# Designing a nanobody against thiol reductase thioredoxin

The target is thiol reductase thioredoxin from Gammaproteobacteria.

Target sequence: MTTGYPDFNPDYRDDAPTIVDVEAWAGYAILEFGASWCGHCLSAEPVIKNVLVDHPQLPHIRIADGRGKKLGRLFRVKLWPTLILLKDGQEIMRLVRPTRIAEVSDLLAVI

Starting nanobody, numbered sequentially along the chain: EVQLVESGGGLVQAGGSLRLSCVASGIISNSHWMAWYRQPPGNERDWVATIGGSLTFYADSVKGRFTVSRDNAKNTLYLQMNSLEPEDTATYYCWDYYRPIWGQGTLVTVSS

Structure prediction before any mutation:
């Protein structure tokens, strides 16, 4: 299975979806909350990418979080990065500040 | 069974515009994540744009020129392509994340 196929742009978005949009989504998706300047986010990125290349059918959305960012508050995000696994718009699992490939693999094992 | 059929491709001069369509047959949820990809001649398939609900994402090479949209009543995904460049020459494919299938593609050729 090819690693770049199909791809999804992983930039941290400032224009996050609304909670209503998120709750309407079908199937599985990963929300990753963080910021491009965050050291833990930078360190986790290669670990997360290593696992996600094996899941090209899983939308992965990076959402900028911080002061005034409503979606992160609604999901009670406290530390960056936080990965939230959604099923049909509902959180079923989360992973905070991953450092090992196995942690990210375990998050996706329920799929 | 869901099938994806792309159309709207053709020959266009640089600076021109085209609108591509991707019609899904069968049952499709309006909550599906969908995308456009393109394959330039002799190259790998590249991501172009994604839509999930009201959320849209674009590759840097197309930002400001391309717009992805959908009409859920018609089970149709659109790609509006403006300010076309020769580098946009490719076969364009739509993709459904919920049921990962590819269509046959529609060829876009941008002449200088």
């Amino acid at each position: 299975m090819t690693t770049g196929y199909p791809d999804f742009n992983p930039d941290y978005r400032d224009d996050a979806p609304t909670i209503v949009d998120v709750e309407a989504w079908a199937g599985y998706a990963i929300l990753e909350f963080g910021a491009s300047w965050c050291g833990h986010c930078l360190s986790a990125e290669p670990v997360i990418k290593n696992v996600l290349v094996d899941h090209p059918q899983l939308p992965h959305i990076r959402i900028a979080d911080g002061r005034g960012k409503k979606l992160g508050r609604l999901f009670r995000v406290k530390l960056w990065p936080t990965l939230i696994l959604l099923k049909d718009g509902q959180e079923i699992m989360r992973l905070v500040r991953p450092t090992r490939i196995a942690e990210v693999s375990d998050l996706l094992a329920v799929i | 069974e869901v099938q994806l059929v792309e159309s709207g491709g053709g020959l266009v001069q640089a600076g021109g515009s085209l609108r591509l369509s991707c019609v899904a047959s069968g049952i499709i949820s309006n909550s599906h994540w969908m995308a456009w990809y393109r394959q330039p001649p002799g190259n790998e398939r590249d991501w172009v744009a994604t839509i999930g609900g009201s959320l849209t994402f674009y590759a840097d090479s197309v930002k400001g020129r391309f717009t992805v949209s959908r009409d859920n009543a018609k089970n149709t995904l659109y790609l509006q392509m403006n300010s076309l460049e020769p580098e946009d020459t490719a076969t364009y494919y739509c993709w459904d994340y919920y049921r990962p299938i590819w269509g046959q593609g529609t060829l876009v050729t941008v002449s200088s």

Every structure and every effect on binding described here is a computational prediction, not a measurement.

## Design 1

Problem: What is the expected binding outcome of Tyr97→Phe in the binder's CDR3?

Solution: Probably diminished binding, so the starting nanobody remains the current lead. Tyr97 rests against target Gln57 and Pro59. Phenylalanine keeps the ring and drops only the hydroxyl, yet the variant cannot be placed reliably on the target. The contacts do not explain why.

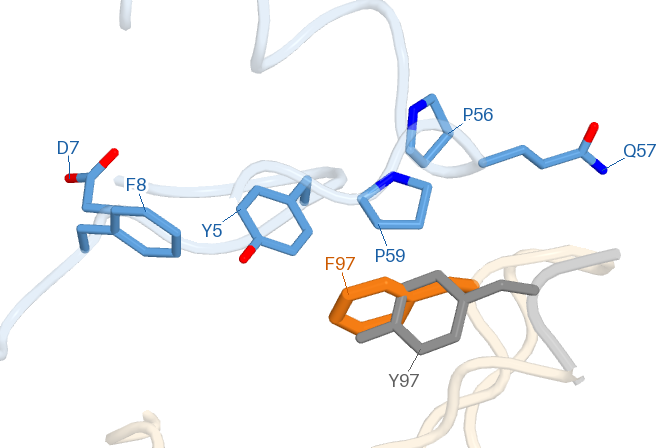
Tyr97→Phe, with the old side chain in gray, the new one in orange and target residues, including Gln57 and Pro59, in blue. These views use one predicted model apiece and draw its polar contacts as dashes; only those that persist from model to model count as bonds in the text.

## Design 2

Problem: Up, down, or flat: predicted binding after Ser29→Arg/Tyr97→Phe/Tyr98→Asn?

Solution: Down. In the current lead, Ser29 in CDR1 has no stable contact, Tyr97 meets target Gln57 and Pro59, and Tyr98 covers target Ala26 and Gly27. No dependable binding position emerges for the variant. Losing the Tyr98 ring may contribute, but Tyr97→Phe is already unfavorable alone.

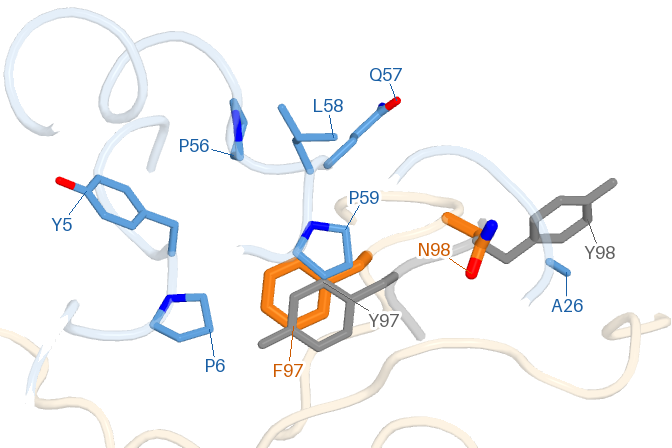
Tyr97→Phe/Tyr98→Asn near target Ala26, Gln57 and Pro59.

## Design 3

Problem: Does Phe57→Tyr in CDR2 give the binder better predicted affinity than the current lead has?

Solution: No, about equal affinity is expected, and the substitution is not kept. Both rings lie against target Phe8 and Arg13, while tyrosine trades target Ile61 for Pro10. This patch appears to accept either aromatic side chain.

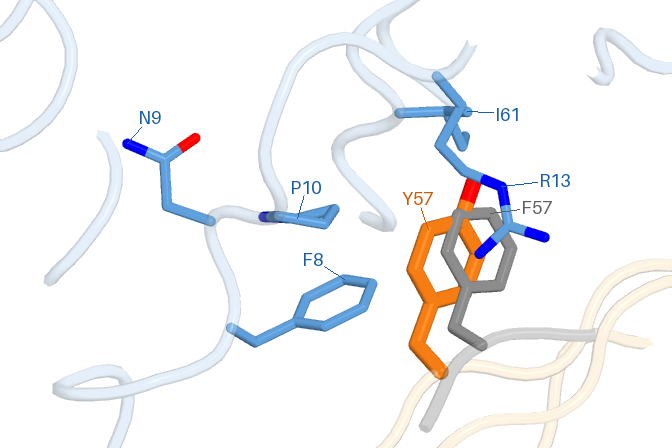
Phe57→Tyr among target Phe8, Pro10, Arg13 and Ile61.

## Design 4

Problem: What is Tyr98→Asp in CDR3 expected to do to binding?

Solution: Probably diminish it greatly. Tyr98 lies over target Ala26 and Gly27, small loop residues that can let a flat ring approach the backbone. With aspartate, the modelled complex becomes uncertain. A short, charged side chain likely covers this surface poorly and is costly to strip of water.

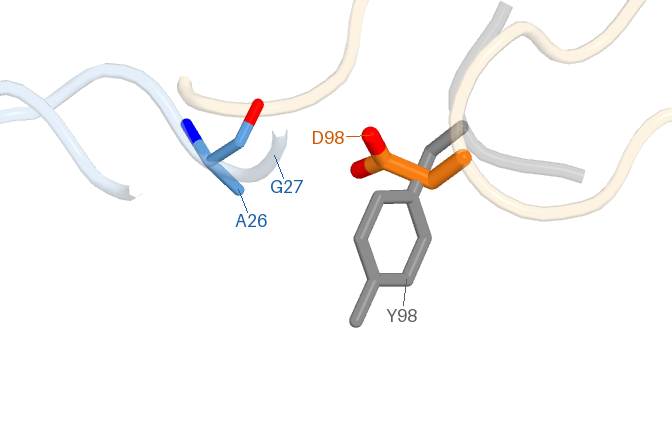
Tyr98→Asp beside target Ala26 and Gly27.

## Design 5

Problem: Is modelled binding up, down, or flat after Phe57→Ser/Tyr97→Pro?

Solution: Far down. The binder gives up the ring that meets target Phe8, Arg13 and Ile61, along with the ring against Gln57 and Pro59, and its placement becomes unreliable. Serine offers little nonpolar surface, and proline may distort the CDR3 backbone. Either or both could be responsible.

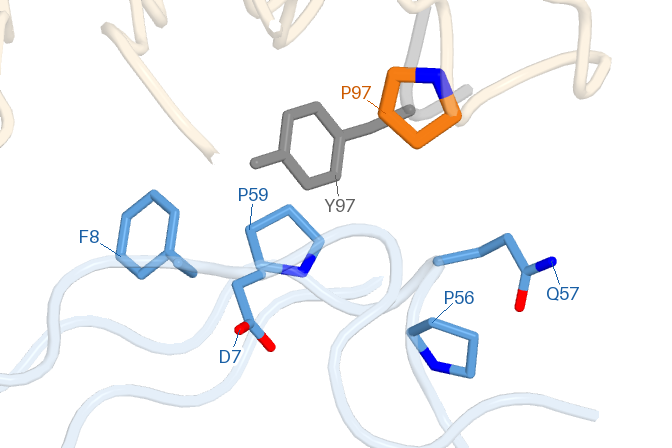
Tyr97→Pro, with the variant laid onto the earlier design's pose, near target Gln57 and Pro59.

## Design 6

Problem: Does Gly53→Ser in CDR2 improve on the current lead's predicted affinity?

Solution: No, much poorer affinity is expected. Gly53 only grazes target Trp25, and the serine variant has no trustworthy position on the target. So light a contact hardly explains the loss. The loop may need a backbone shape that favors glycine, or it may lack room for a side chain.

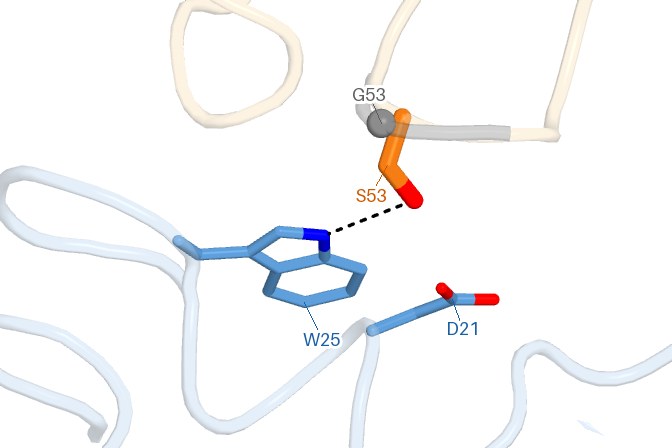
Gly53→Ser near target Asp21 and Trp25.

## Design 7

Problem: What binding outcome is expected from Ser31→Gln/Phe57→Tyr/Tyr98→Phe?

Solution: Probably diminished binding. Ser31 in CDR1 sits against target Trp25 and Ala26 and shares a backbone hydrogen bond with Ala26. The variant's contacts are too uncertain to read. Glutamine may crowd that close approach, or the Tyr98 hydroxyl may be missed. Phe57→Tyr, about neutral alone, is a less likely cause.

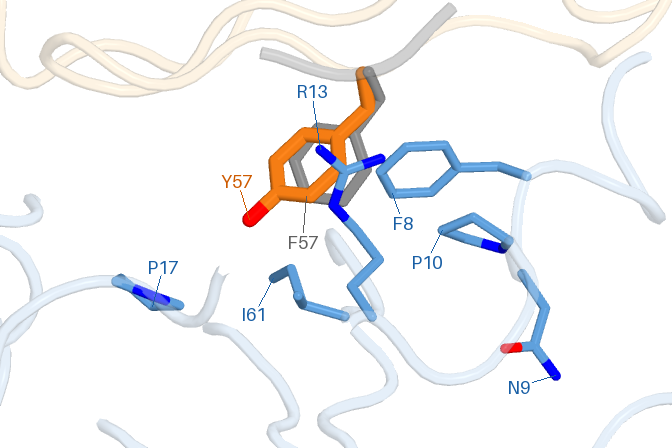
Phe57→Tyr with target Phe8, Pro10, Arg13, Pro17 and Ile61.

## Design 8

Problem: Up, down, or flat: computed binding after Gly52→Ile/Tyr97→Phe?

Solution: Up, and this design becomes the current lead. Gly52 in CDR2 scarcely reaches target Trp25, whereas isoleucine sets a branched hydrocarbon against it. Phe97 retains the contacts with target Gln57 and Pro59, and binder Trp33 now reaches target Ala29. Since Tyr97→Phe is unfavorable alone, Ile52 likely drives the gain by covering Trp25, though it is not tested separately.

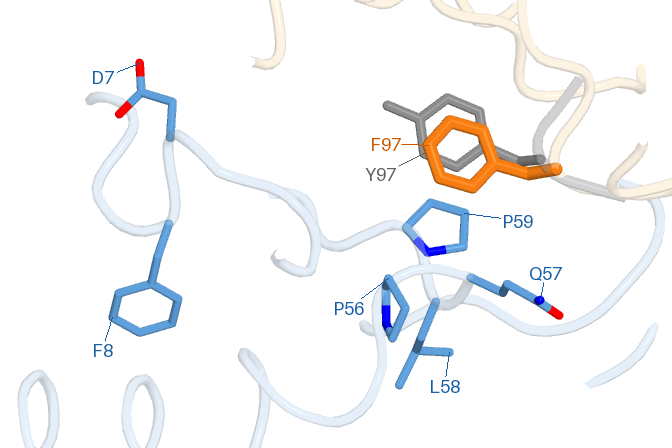
Tyr97→Phe near target Phe8, Gln57 and Pro59.

## Design 9

Problem: Does Trp33→Val/Phe97→Ile/Tyr98→Asn give better predicted affinity than the current lead has?

Solution: No, far poorer affinity is predicted. Trp33 in CDR1 spans target Trp25, Ala29, Pro59 and Ile61, while the CDR3 rings meet Gln57, Pro59, Ala26 and Gly27. With all three aromatics replaced by smaller residues, no convincing complex emerges. Lost packing is a plausible cause, but each substitution's share is unknown.

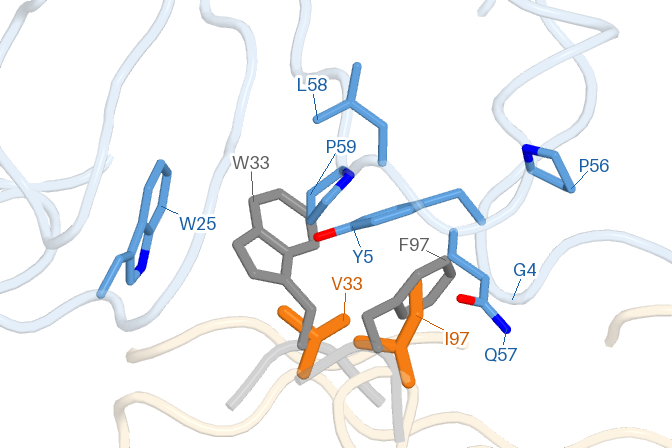
Trp33→Val/Phe97→Ile near target Trp25, Gln57 and Pro59.

## Design 10

Problem: What is the expected binding outcome of Thr50→Val/Phe57→Tyr/Tyr58→Arg in CDR2?

Solution: Probably improved binding, and all three substitutions join the current lead. Thr50 has no persistent contact in the previous lead, but the similarly sized, nonpolar valine meets target Phe8. Tyr57 keeps target Arg13 and Ile61 and adds Phe8 and Pro10. Neither residue at binder position 58 makes a lasting contact.

The binder also shifts: its Trp33 and Trp47 reach target Phe8, and its Asp46 replaces Trp47 against target Pro6. Better enclosure of Phe8 may explain the gain, although no single substitution can be credited.

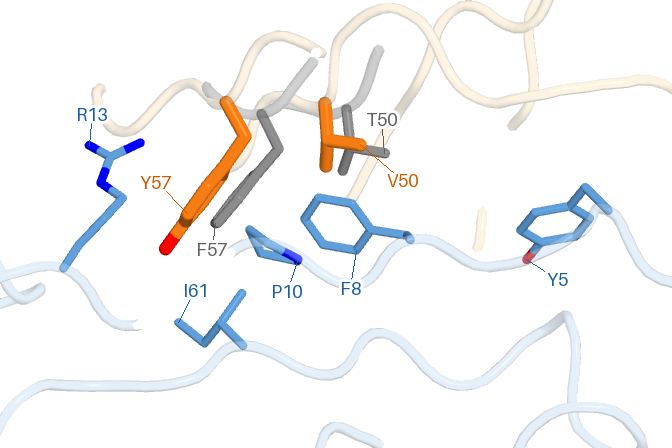
Thr50→Val/Phe57→Tyr with target Phe8, Pro10, Arg13 and Ile61.

## Design 11

Problem: Does predicted binding go up, go down, or stay flat after Ile52→Thr/Phe97→His?

Solution: It goes down. Thr52 still touches target Trp25 and adds a hydrogen bond to it, while His97 keeps target Pro59 but loses Gln57. Elsewhere, binder Ser54 gains a hydrogen bond to target Asp21 and binder Leu55 meets target Ala16, but binder Trp33 loses target Ala29. The new polar bonds apparently do not repay the loss of hydrophobic surface.

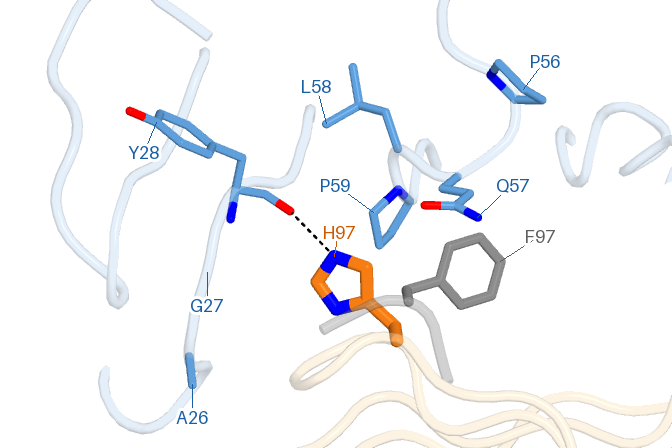
Phe97→His near target Ala26, Gln57 and Pro59.

## Design 12

Problem: Does Val50→Ile raise predicted affinity above that of the current lead?

Solution: No, poorer affinity is expected. Val50 contacts target Phe8, whereas isoleucine meets Pro6 instead. Binder Trp33 and Tyr57 also lose Phe8, binder Tyr37 replaces Asp46 against Pro6, and binder Asp60 approaches the like charge of target Asp11. The extra carbon seems to disturb the fit around Phe8.

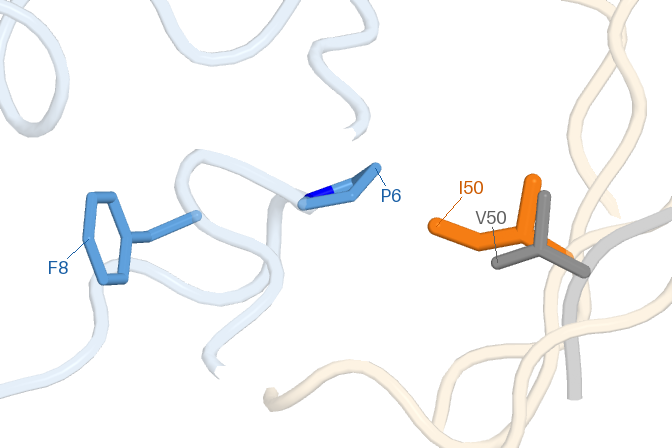
Val50→Ile with target Pro6 and Phe8.

## Design 13

Problem: How is binding expected to respond to His32→Tyr in CDR1?

Solution: It probably improves, and Tyr32 enters the current lead. Histidine only brushes target Ala26, while tyrosine settles against it. The larger ring likely covers more of alanine's methyl group and the adjoining loop backbone.

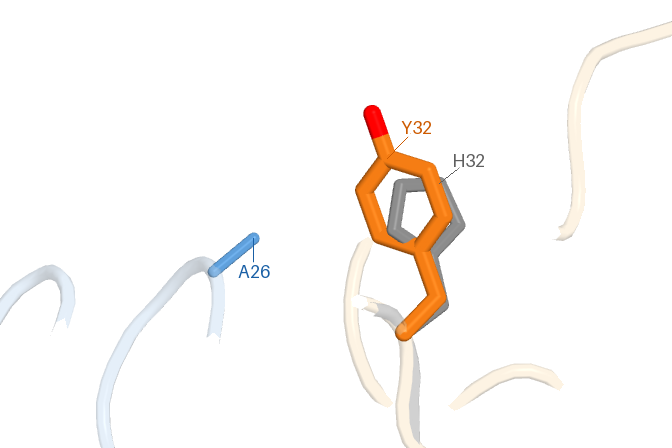
His32→Tyr beside target Ala26.

## Design 14

Problem: Up, down, or flat: predicted binding after Tyr57→Phe?

Solution: Flat, so the current lead keeps Tyr57. Either ring contacts target Phe8, Pro10, Arg13 and Ile61, and a new contact between binder Leu55 and target Arg13 brings no clear benefit. As in design 3, the hydroxyl appears to matter little.

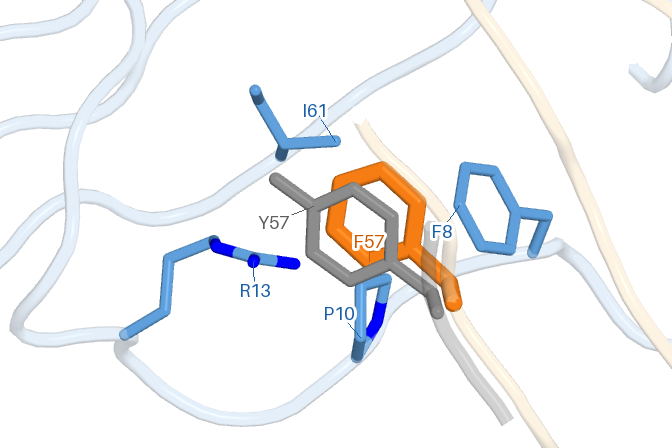
Tyr57→Phe among target Phe8, Pro10, Arg13 and Ile61.

## Design 15

Problem: Does Trp33→Phe give the binder better modelled affinity than the current lead has?

Solution: No, much poorer affinity is predicted. Trp33 bridges target Phe8, Trp25, Ala29, Pro59 and Ile61, of which phenylalanine retains only Pro59. The binder shifts and its Tyr32 reaches target Trp25, but its Ser31 loses hydrogen bonds to the backbone of target Ala24 and Ala26, and its Arg45 leaves target Tyr5. Tryptophan's broad double ring appears to seat the surrounding interface.

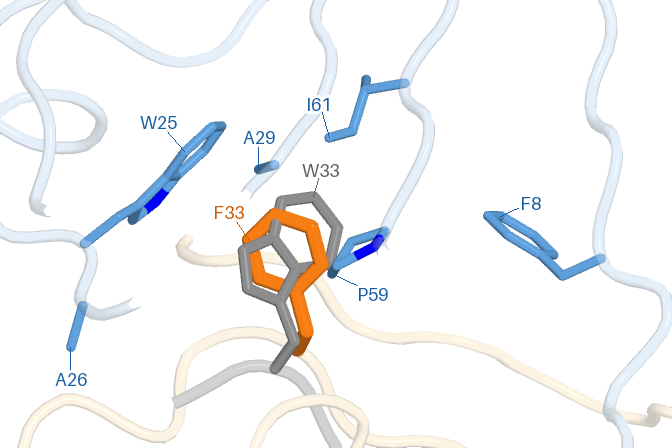
Trp33→Phe among target Phe8, Trp25, Ala29, Pro59 and Ile61.

## Design 16

Problem: What is the expected binding outcome of Thr56→Asp in CDR2?

Solution: Probably unchanged binding, so Thr56 stays. Both residues form a hydrogen bond to target Arg13 through their backbone, which may be why the side chain matters little. Aspartate's negative charge yields no modelled salt bridge with that arginine.

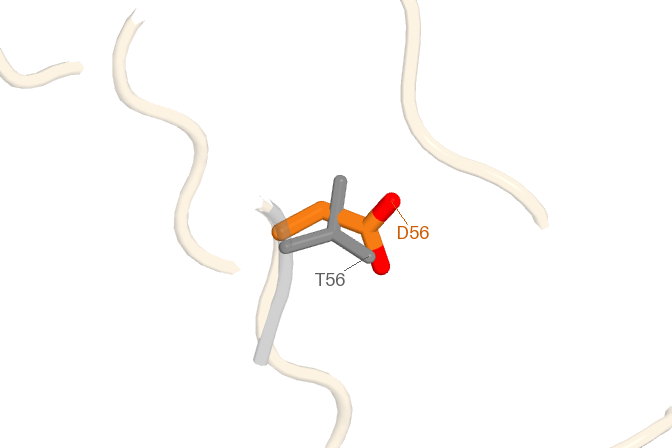
Thr56→Asp, with no target residue close enough to be drawn.

## What does this target want from a binder?

The best design overall is design 13, which is predicted to bind far better than the starting nanobody and has a confidently modelled interface. It carries His32→Tyr/Thr50→Val/Gly52→Ile/Phe57→Tyr/Tyr58→Arg/Tyr97→Phe.

Final sequence: EVQLVESGGGLVQAGGSLRLSCVASGIISNSYWMAWYRQPPGNERDWVAVIIGSLTYRADSVKGRFTVSRDNAKNTLYLQMNSLEPEDTATYYCWDFYRPIWGQGTLVTVSS

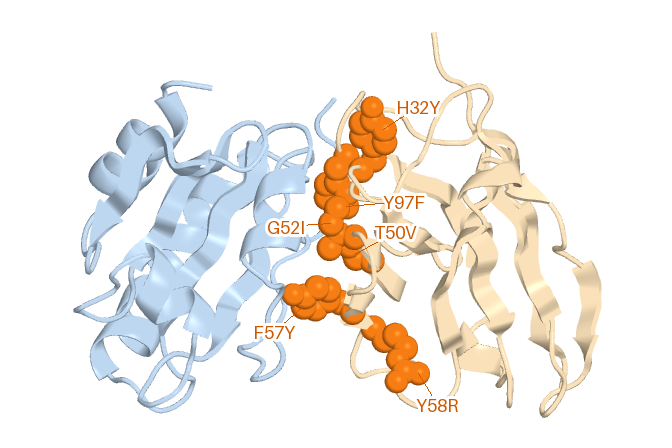
The whole final complex, with the target in pale blue, the binder in pale orange and side chains that differ from the start as orange spheres.

The predictions favor closely fitted aromatic and nonpolar side chains against a site made mostly of loops. Binder Trp33 is central, linking the target surfaces around Phe8, Trp25 and Pro59. Around it, the favored binder has valine at 50 against target Phe8, isoleucine at 52 against Trp25, tyrosine at 32 against Ala26, and either tyrosine or phenylalanine at 57 beside Phe8 and Arg13.

In CDR3, the predictions favor keeping Phe97 over target Gln57 and Pro59, and Tyr98 over target Ala26 and Gly27. Binder Ser31 and Thr56 supply backbone hydrogen bonds, while framework residues, including Tyr37, Trp47 and Trp102, line the target loop from Tyr5 to Pro10.

The predictions argue against shrinking binder Trp33, enlarging Val50, putting serine at 53 or aspartate at 98, and removing several interface rings together. They also disfavor making positions 52 and 97 more polar at once, even when that adds hydrogen bonds.